User: The target is an archaeal reactive intermediate/imine deaminase.

Target sequence: MARKTIPAGGTLPFSKATIHDSKYVMEISGQVGLNPETGKLEEGIEQQTIRTLENIKQILSEKGWNFNNLIKVRIFLIDMADYSKVNKIYAKHFSGEYPARVALAVKELPLGALIEIDCTAAGDVIKV

Starting antibody Fv, numbered sequentially along each chain: VH: EVQLVESGGGLVQPGGSLRLSCAASGFTFSDYDMSWVRQAPGKGLEWVSVIGVGGNTYYADSVKGRFTISRHNSKNTLYLQMNSLRAEDTAVYYCARDTLAGDVWGQGTTVTVSS VL: DIVMTQSPSFLSASVGDRVTITCRASQGIDFWLAWYQQKPGKAPKLLIYAADDLESGVPSRFSGSGSGTEFTLTISSLQPEDFATYYCQQNRIGTPKTFGQGTKLEIK

Co-folded model of the target and the binder:
């Protein structure tokens, strides 16, 4: 069953809560904007956010899942001033309903990243 | 190759009912929100309803309680059940694939509500 | 409901002109705004989403700008095929997805 959302009621790309009765849960380790071809972080918050979300997309796809399987997302930022820019890029991965989410500022991230995202996904079917 | 095709329009008396269908092809239907938008003759676009991937539904105030949006993911079909129809419901009804905006539209089906 | 007001309602311009259409929201909608083109007898076509992102396959002469309550669609050099009616639409999360009343663009 696809996740059910309780809308937050605003302009921001998150739900108040998500509800599921799914058979499987995928816990996705924190991802940064590391380009798998170059082995280096992308330059700047926009490219790092895009890359981070693409890296998460690839992990989900290994089991036939996509962003509609996400039930919780955690966003870690060096600078909360980037929040609006991150939200716009993030929102493009969804079609209007969002997982529950938290965002916070942190002192330091791995590899000197500007953003790190971890998330939890849920689904009823695992593709092999 | 992405296509949406509406059907089910026609002439109906005030107080009557119609069910519109939208057949989708060329994309994974269950991954997208789907919308209905209408356009009265000579008038602008009016958003009617949306159904989310998770099944949440939203309606314009002008149709709440009278119209019901639904989807059948295994049939790749979106529906609009229209009850208690009024003359002001006369319009071309479009279905649209919805992301941050309506990026794919059907060609519309015409509903005329007249005695 | 969030009311979307377009201006002008009608616009006449020549091929090659720079054309600007504005859209004002009655409440803040951040960047949740789209622009559509509609030709007579046809379904709307998405031009711009998220205020300033160009839809794939749309010519680069189209651009969007703005945030909050004021938004602009610009055609940098008008072409004969740009004769159409243009609509803005807000899709602020948790509200009805209301359209502006439209702007009819005529080519001289």
């Amino acid at each position: 069953m696809a996740r059910k959302t309780i809308p937050a009621g605003g302009t921001l790309p998150f739900s108040k809560a998500t509800i599921h009765d799914s058979k499987y849960v995928m816990e996705i380790s924190g991802q940064v904007g590391l380009n798998p071809e170059t082995g280096k972080l992308e330059e700047g918050i926009e490219q790092q956010t895009i890359r981070t979300l693409e890296n998460i997309k690839q992990i989900l796809s290994e089991k036939g899942w996509n962003f509609n399987n996400l039930i919780k997302v955690r966003i870690f930022l060096i600078d909360m001033a980037d929040y609006s820019k991150v939200n716009k890029i993030y929102a493009k991965h969804f079609s209007g309903e969002y997982p529950a989410r938290v965002a916070l500022a942190v002192k330091e991230l791995p590899l000197g990243a500007l953003i790190e995202i971890d998330c939890t996904a849920a689904g009823d079917v695992i593709k092999v | 190759e992405v296509q949406l095709v509406e059907s089910g329009g026609g002439l109906v008396q005030p107080g009557g009912s119609l069910r519109l269908s939208c057949a989708a092809s060329g994309f994974t239907f269950s991954d997208y929100d789907m919308s209905w938008v209408r356009q009265a003759p000579g008038k602008g676009l009016e958003w009617v309803s949306v159904i989310g991937v998770g099944g949440n539904t939203y309606y314009a105030d002008s149709v709440k309680g009278r119209f019901t949006i639904s989807r059948h993911n295994s049939k790749n079909t979106l529906y609009l059940q229209m009850n208690s129809l009024r003359a002001e419901d006369t319009a071309v009804y479009y279905c649209a694939r919805d992301t941050l905006a309506g990026d794919v539209w059907g060609q519309g089906t015409t509903v005329t509500v007249s005695s | 409901d969030i009311v979307m007001t377009q201006s002008p309602s009608f616009l006449s311009a020549s091929v090659g002109d720079r054309v600007t259409i504005t859209c004002r929201a009655s409440q803040g909608i951040d960047f949740w705004l789209a622009w559509y083109q509609q030709k007579p007898g046809k379904a709307p076509k998405l031009l711009i989403y998220a205020a300033d992102d160009l839809e794939s396959g749309v010519p680069s002469r189209f651009s969007g700008s703005g945030s909050g309550t004021e938004f602009t669609l610009t055609i940098s050099s008008l072409q004969p095929e740009d004769f159409a009616t243009y609509y803005c639409q807000q899709n602020r999360i948790g509200t009805p997805k209301t359209f502006g009343q439209g702007t009819k663009l005529e080519i001289k």

Advisor: All structures and effects on binding described here come from prediction rather than laboratory measurement.

User: What's the binding verdict on light-chain Phe31→Gln?

Advisor: Unfavorable: weaker predicted binding. This CDR-L1 phenylalanine rests against target Lys88, whereas the glutamine design yields no reliable pose. A ring probably suits the lysine's hydrocarbon stem better than a polar amide does.

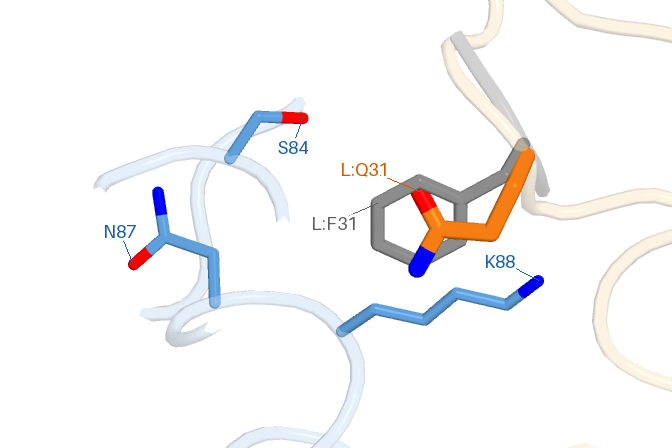
Light-chain Phe31→Gln overlaid on the earlier pose near target Asn87 and Lys88, with the old side chain gray, the new orange and the target blue. The close-ups each come from a single predicted structure, whose polar contacts are dashed; some don't hold up in repeat predictions, and the text doesn't count them.

User: Would heavy-chain Val53→Pro and Gly54→Gln, with light-chain Asp30→Leu, change binding relative to the running best?

Advisor: Yes, it is predicted to weaken. In CDR-H2, Val53 touches target Asn68 and the Gly54 backbone hydrogen-bonds to target Glu97, while light-chain Asp30 meets target Thr11. The edited design cannot be placed confidently, and no single edit can be blamed.

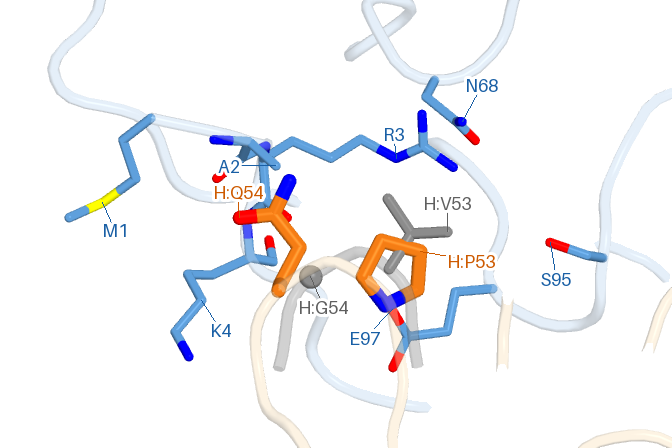
Heavy-chain Val53→Pro and Gly54→Gln overlaid on the earlier pose near target Arg3, Asn68 and Glu97.

User: Would you expect heavy-chain Gly54→Leu to loosen the hold on the target?

Advisor: Yes, the modelled hold loosens. No dependable pose emerges, so the fate of the backbone bond to target Glu97 is unknown. A bulky, greasy side chain may fit poorly in these polar surroundings.

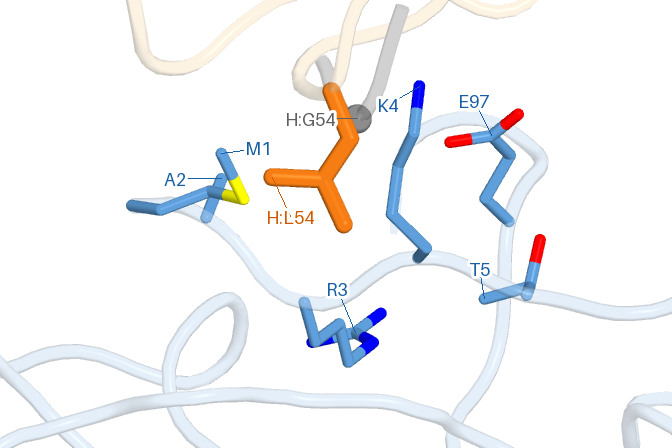
Heavy-chain Gly54→Leu overlaid on the earlier pose near target Arg3, Lys4 and Glu97.

User: What's the verdict on light-chain Gly94→Asp?

Advisor: Favorable: stronger predicted binding, making this the running best. The CDR-L3 glycine has no lasting contact, but aspartate touches target Pro7 and hydrogen-bonds to the target's Gly9 backbone. Engaging this loop plausibly outweighs heavy-chain Asn56 losing its bond to the backbone of target Thr5.

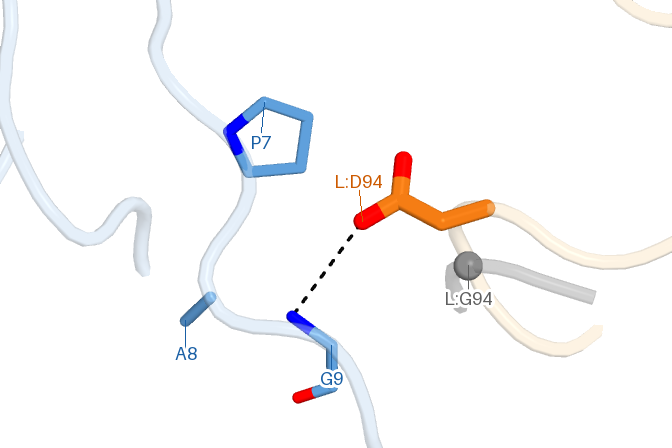
Light-chain Gly94→Asp beside target Pro7, Ala8 and Gly9.

User: Would light-chain Phe31→Trp make the binder bind any differently?

Advisor: No, predicted binding is essentially the same, so the running best stands. Either ring lies against target Lys88 and Ala91, suggesting that the extra bulk adds little.

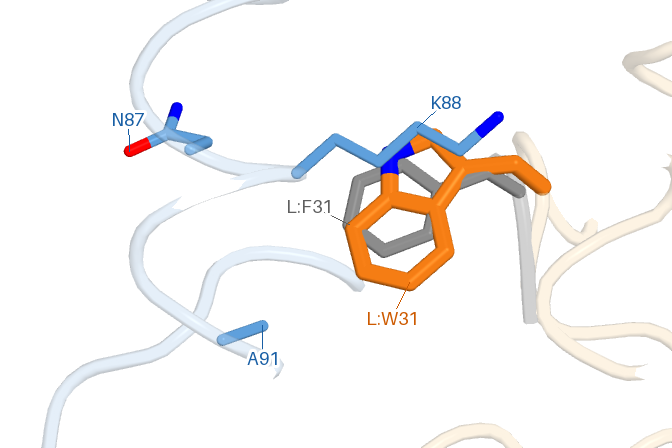
Light-chain Phe31→Trp beside target Asn87, Lys88 and Ala91.

User: Would you expect heavy-chain Asp33→Ser to loosen the hold?

Advisor: No, the computed hold tightens greatly, and this becomes the running best. The CDR-H1 aspartate touches and hydrogen-bonds to target Ser95. Serine bonds to that residue too, through the backbone of each, and the heavy-chain Asp98 backbone joins in. In the starting pose Asp33 sits near target Glu97, so removing repulsion between like charges may also help.

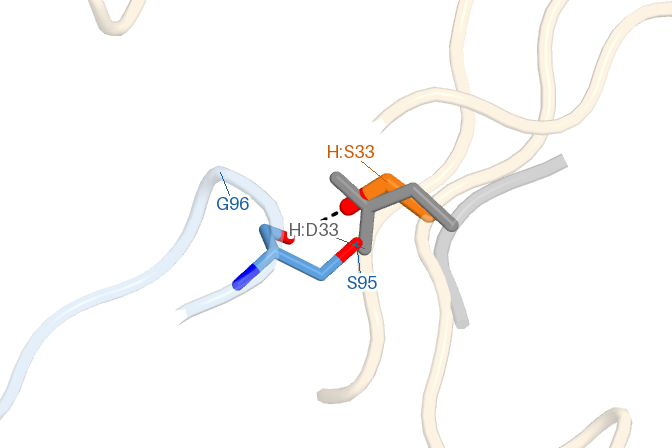
Heavy-chain Asp33→Ser beside target Ser95 and Gly96.

User: What's the verdict on heavy-chain Asp98→Leu and Gly102→Pro together with light-chain Phe31→Trp?

Advisor: Favorable: predicted binding strengthens, and all three edits carry forward. The contacts don't explain why. In CDR-H3, Leu98 keeps the backbone bond to target Ser95, and Pro102, like glycine, makes no stable contact. Light-chain Trp31 covers target Asn87, Lys88 and Ala91, just as phenylalanine does. This design alone cannot apportion the credit.

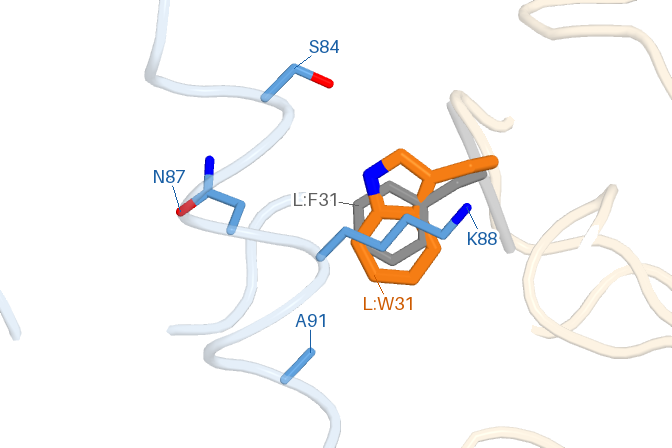
Light-chain Phe31→Trp beside target Ser84, Asn87, Lys88 and Ala91.

User: Would light-chain Trp32→Phe bind any differently from the running best?

Advisor: Yes, more weakly, by prediction. This CDR-L1 tryptophan hydrogen-bonds to the backbone of target Thr11 and nestles against Thr11 and Ala91. Phenylalanine retains only the packing with Thr11, probably because it is smaller and lacks the indole NH.

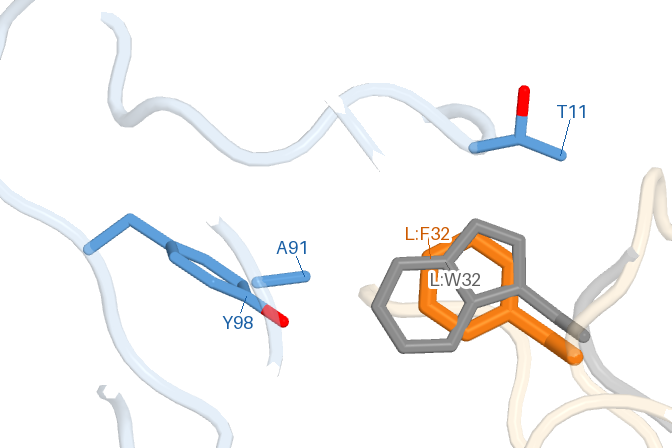
Light-chain Trp32→Phe beside target Thr11, Ala91 and Tyr98.

User: Would you expect light-chain Trp31→Phe to loosen the hold?

Advisor: No, the modelled hold is about the same, and Trp31 stays. Phenylalanine gives up target Ala91 but still meets Asn87 and Lys88. This suggests that the earlier three-edit gain comes mainly from the heavy chain.

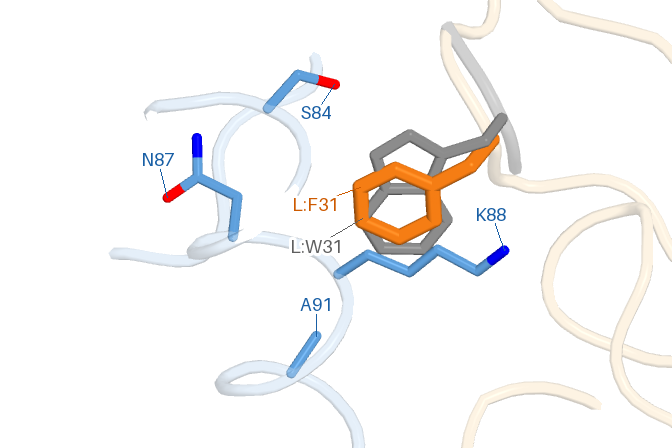
Light-chain Trp31→Phe beside target Asn87, Lys88 and Ala91.

User: What's the verdict on heavy-chain Asp31→Thr with light-chain Ile93→Leu and Asp94→Lys?

Advisor: Unfavorable: much weaker predicted binding, with no trustworthy pose. In the running best, heavy-chain Asp31 hydrogen-bonds to target Asn66 and Asn68. Light-chain Ile93 sits against target Leu12, Pro13 and Tyr98, while Asp94 now bonds to the target's Gly10 backbone. Removing the carboxylates or reshaping the hydrophobic contact could each contribute.

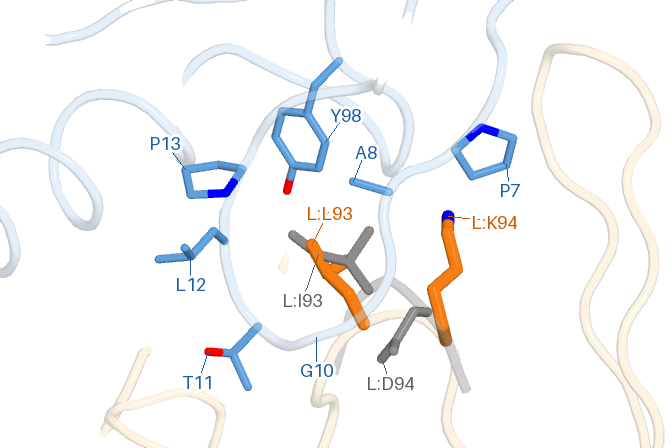
Light-chain Ile93→Leu and Asp94→Lys beside target Gly10, Leu12, Pro13 and Tyr98.

User: Would heavy-chain Asn56→Ser change binding?

Advisor: Yes, it is computed to be weaker. This CDR-H2 asparagine hydrogen-bonds to both the side chain and backbone of target Thr5. Serine bonds to target Glu97 instead, perhaps being too short to bridge to Thr5.

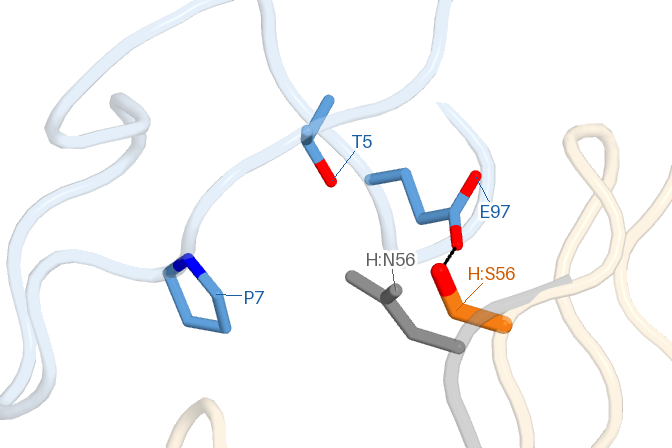
Heavy-chain Asn56→Ser beside target Thr5, Pro7 and Glu97.

User: Would you expect heavy-chain Asn56→Gln to loosen the hold?

Advisor: Yes, it loosens in the prediction. Glutamine retains the amide, yet trades the bonds to target Thr5 for a contact with Pro7. With shorter and longer side chains both losing ground, asparagine's reach appears to matter.

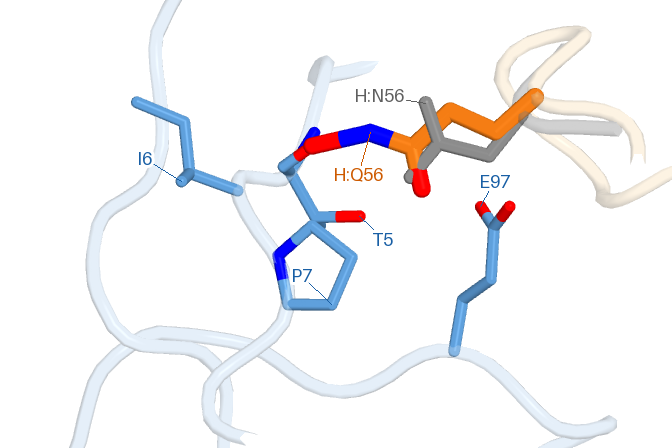
Heavy-chain Asn56→Gln beside target Thr5, Pro7 and Glu97.

User: What's the verdict on heavy-chain Leu98→Ser?

Advisor: Unfavorable: weaker predicted binding. The backbone bond to target Ser95 survives and new contacts appear elsewhere, so the contacts don't account for the decline. Leucine may support the shape of CDR-H3 better than a small polar residue.

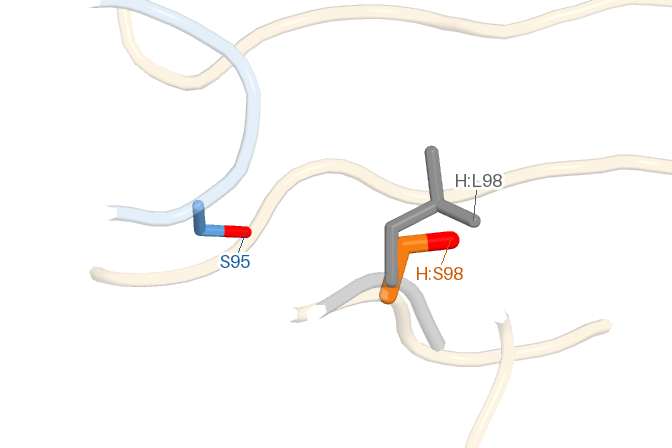
Heavy-chain Leu98→Ser beside target Ser95.

User: Would heavy-chain Gly54→Asn and Tyr58→Ile, with light-chain Arg92→Asn, bind any differently?

Advisor: No, essentially no differently in the prediction, so the running best stands. Heavy-chain Asn54 keeps the backbone bond to target Glu97 and adds hydrogen bonds to target Arg3. Ile58 loses tyrosine's glancing touch on target Pro7, and light-chain Asn92 keeps target Thr11 but lets go of Gly10. Gains and losses may cancel, though position 54 evidently can accommodate a side chain in this combination.

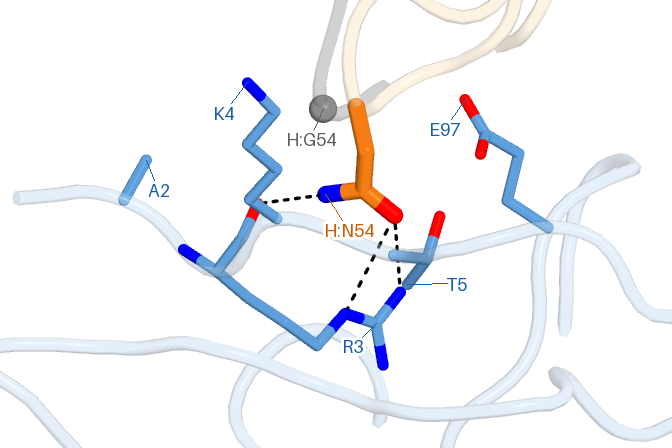
Heavy-chain Gly54→Asn beside target Arg3, Thr5 and Glu97.

User: Which design is best overall?

Advisor: The one with heavy-chain Asp33→Ser, Asp98→Leu and Gly102→Pro, plus light-chain Phe31→Trp and Gly94→Asp. It is predicted to bind far better than the starting design, with a confidently modelled interface.

Its sequence: VH: EVQLVESGGGLVQPGGSLRLSCAASGFTFSDYSMSWVRQAPGKGLEWVSVIGVGGNTYYADSVKGRFTISRHNSKNTLYLQMNSLRAEDTAVYYCARLTLAPDVWGQGTTVTVSS VL: DIVMTQSPSFLSASVGDRVTITCRASQGIDWWLAWYQQKPGKAPKLLIYAADDLESGVPSRFSGSGSGTEFTLTISSLQPEDFATYYCQQNRIDTPKTFGQGTKLEIK

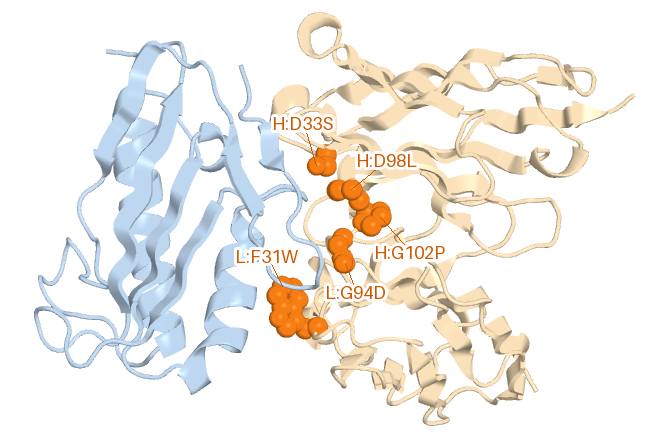
The final complex, with the target pale blue, the binder pale orange and side chains that differ from the start as orange spheres.

User: What does this target want from a binder?

Advisor: On the light chain, the predictions favor either phenylalanine or tryptophan at 31 against target Lys88, but tryptophan at 32 to span target Thr11 and Ala91. Hydrophobic Ile93 and hydrogen-bonding Asp94 engage the target loop from Gly9 to Pro13. Asp52 and Asp53, never varied, form salt bridges with the target's helix, both with Lys88 and Asp53 also with Lys92.

On the heavy chain, they favor small, neutral serine at 33 beside target Ser95, asparagine at 56 for target Thr5, and leucine at 98, accompanied by Pro102, whose own contribution is untested. Asp31 bonds to target Asn66 and Asn68, and Leu100 leans on target Ala91 and Lys92.

The predictions argue against glutamine at light-chain 31 and phenylalanine at 32. On the heavy chain, they disfavor aspartate at 33, leucine at 54, serine or glutamine at 56, and serine at 98.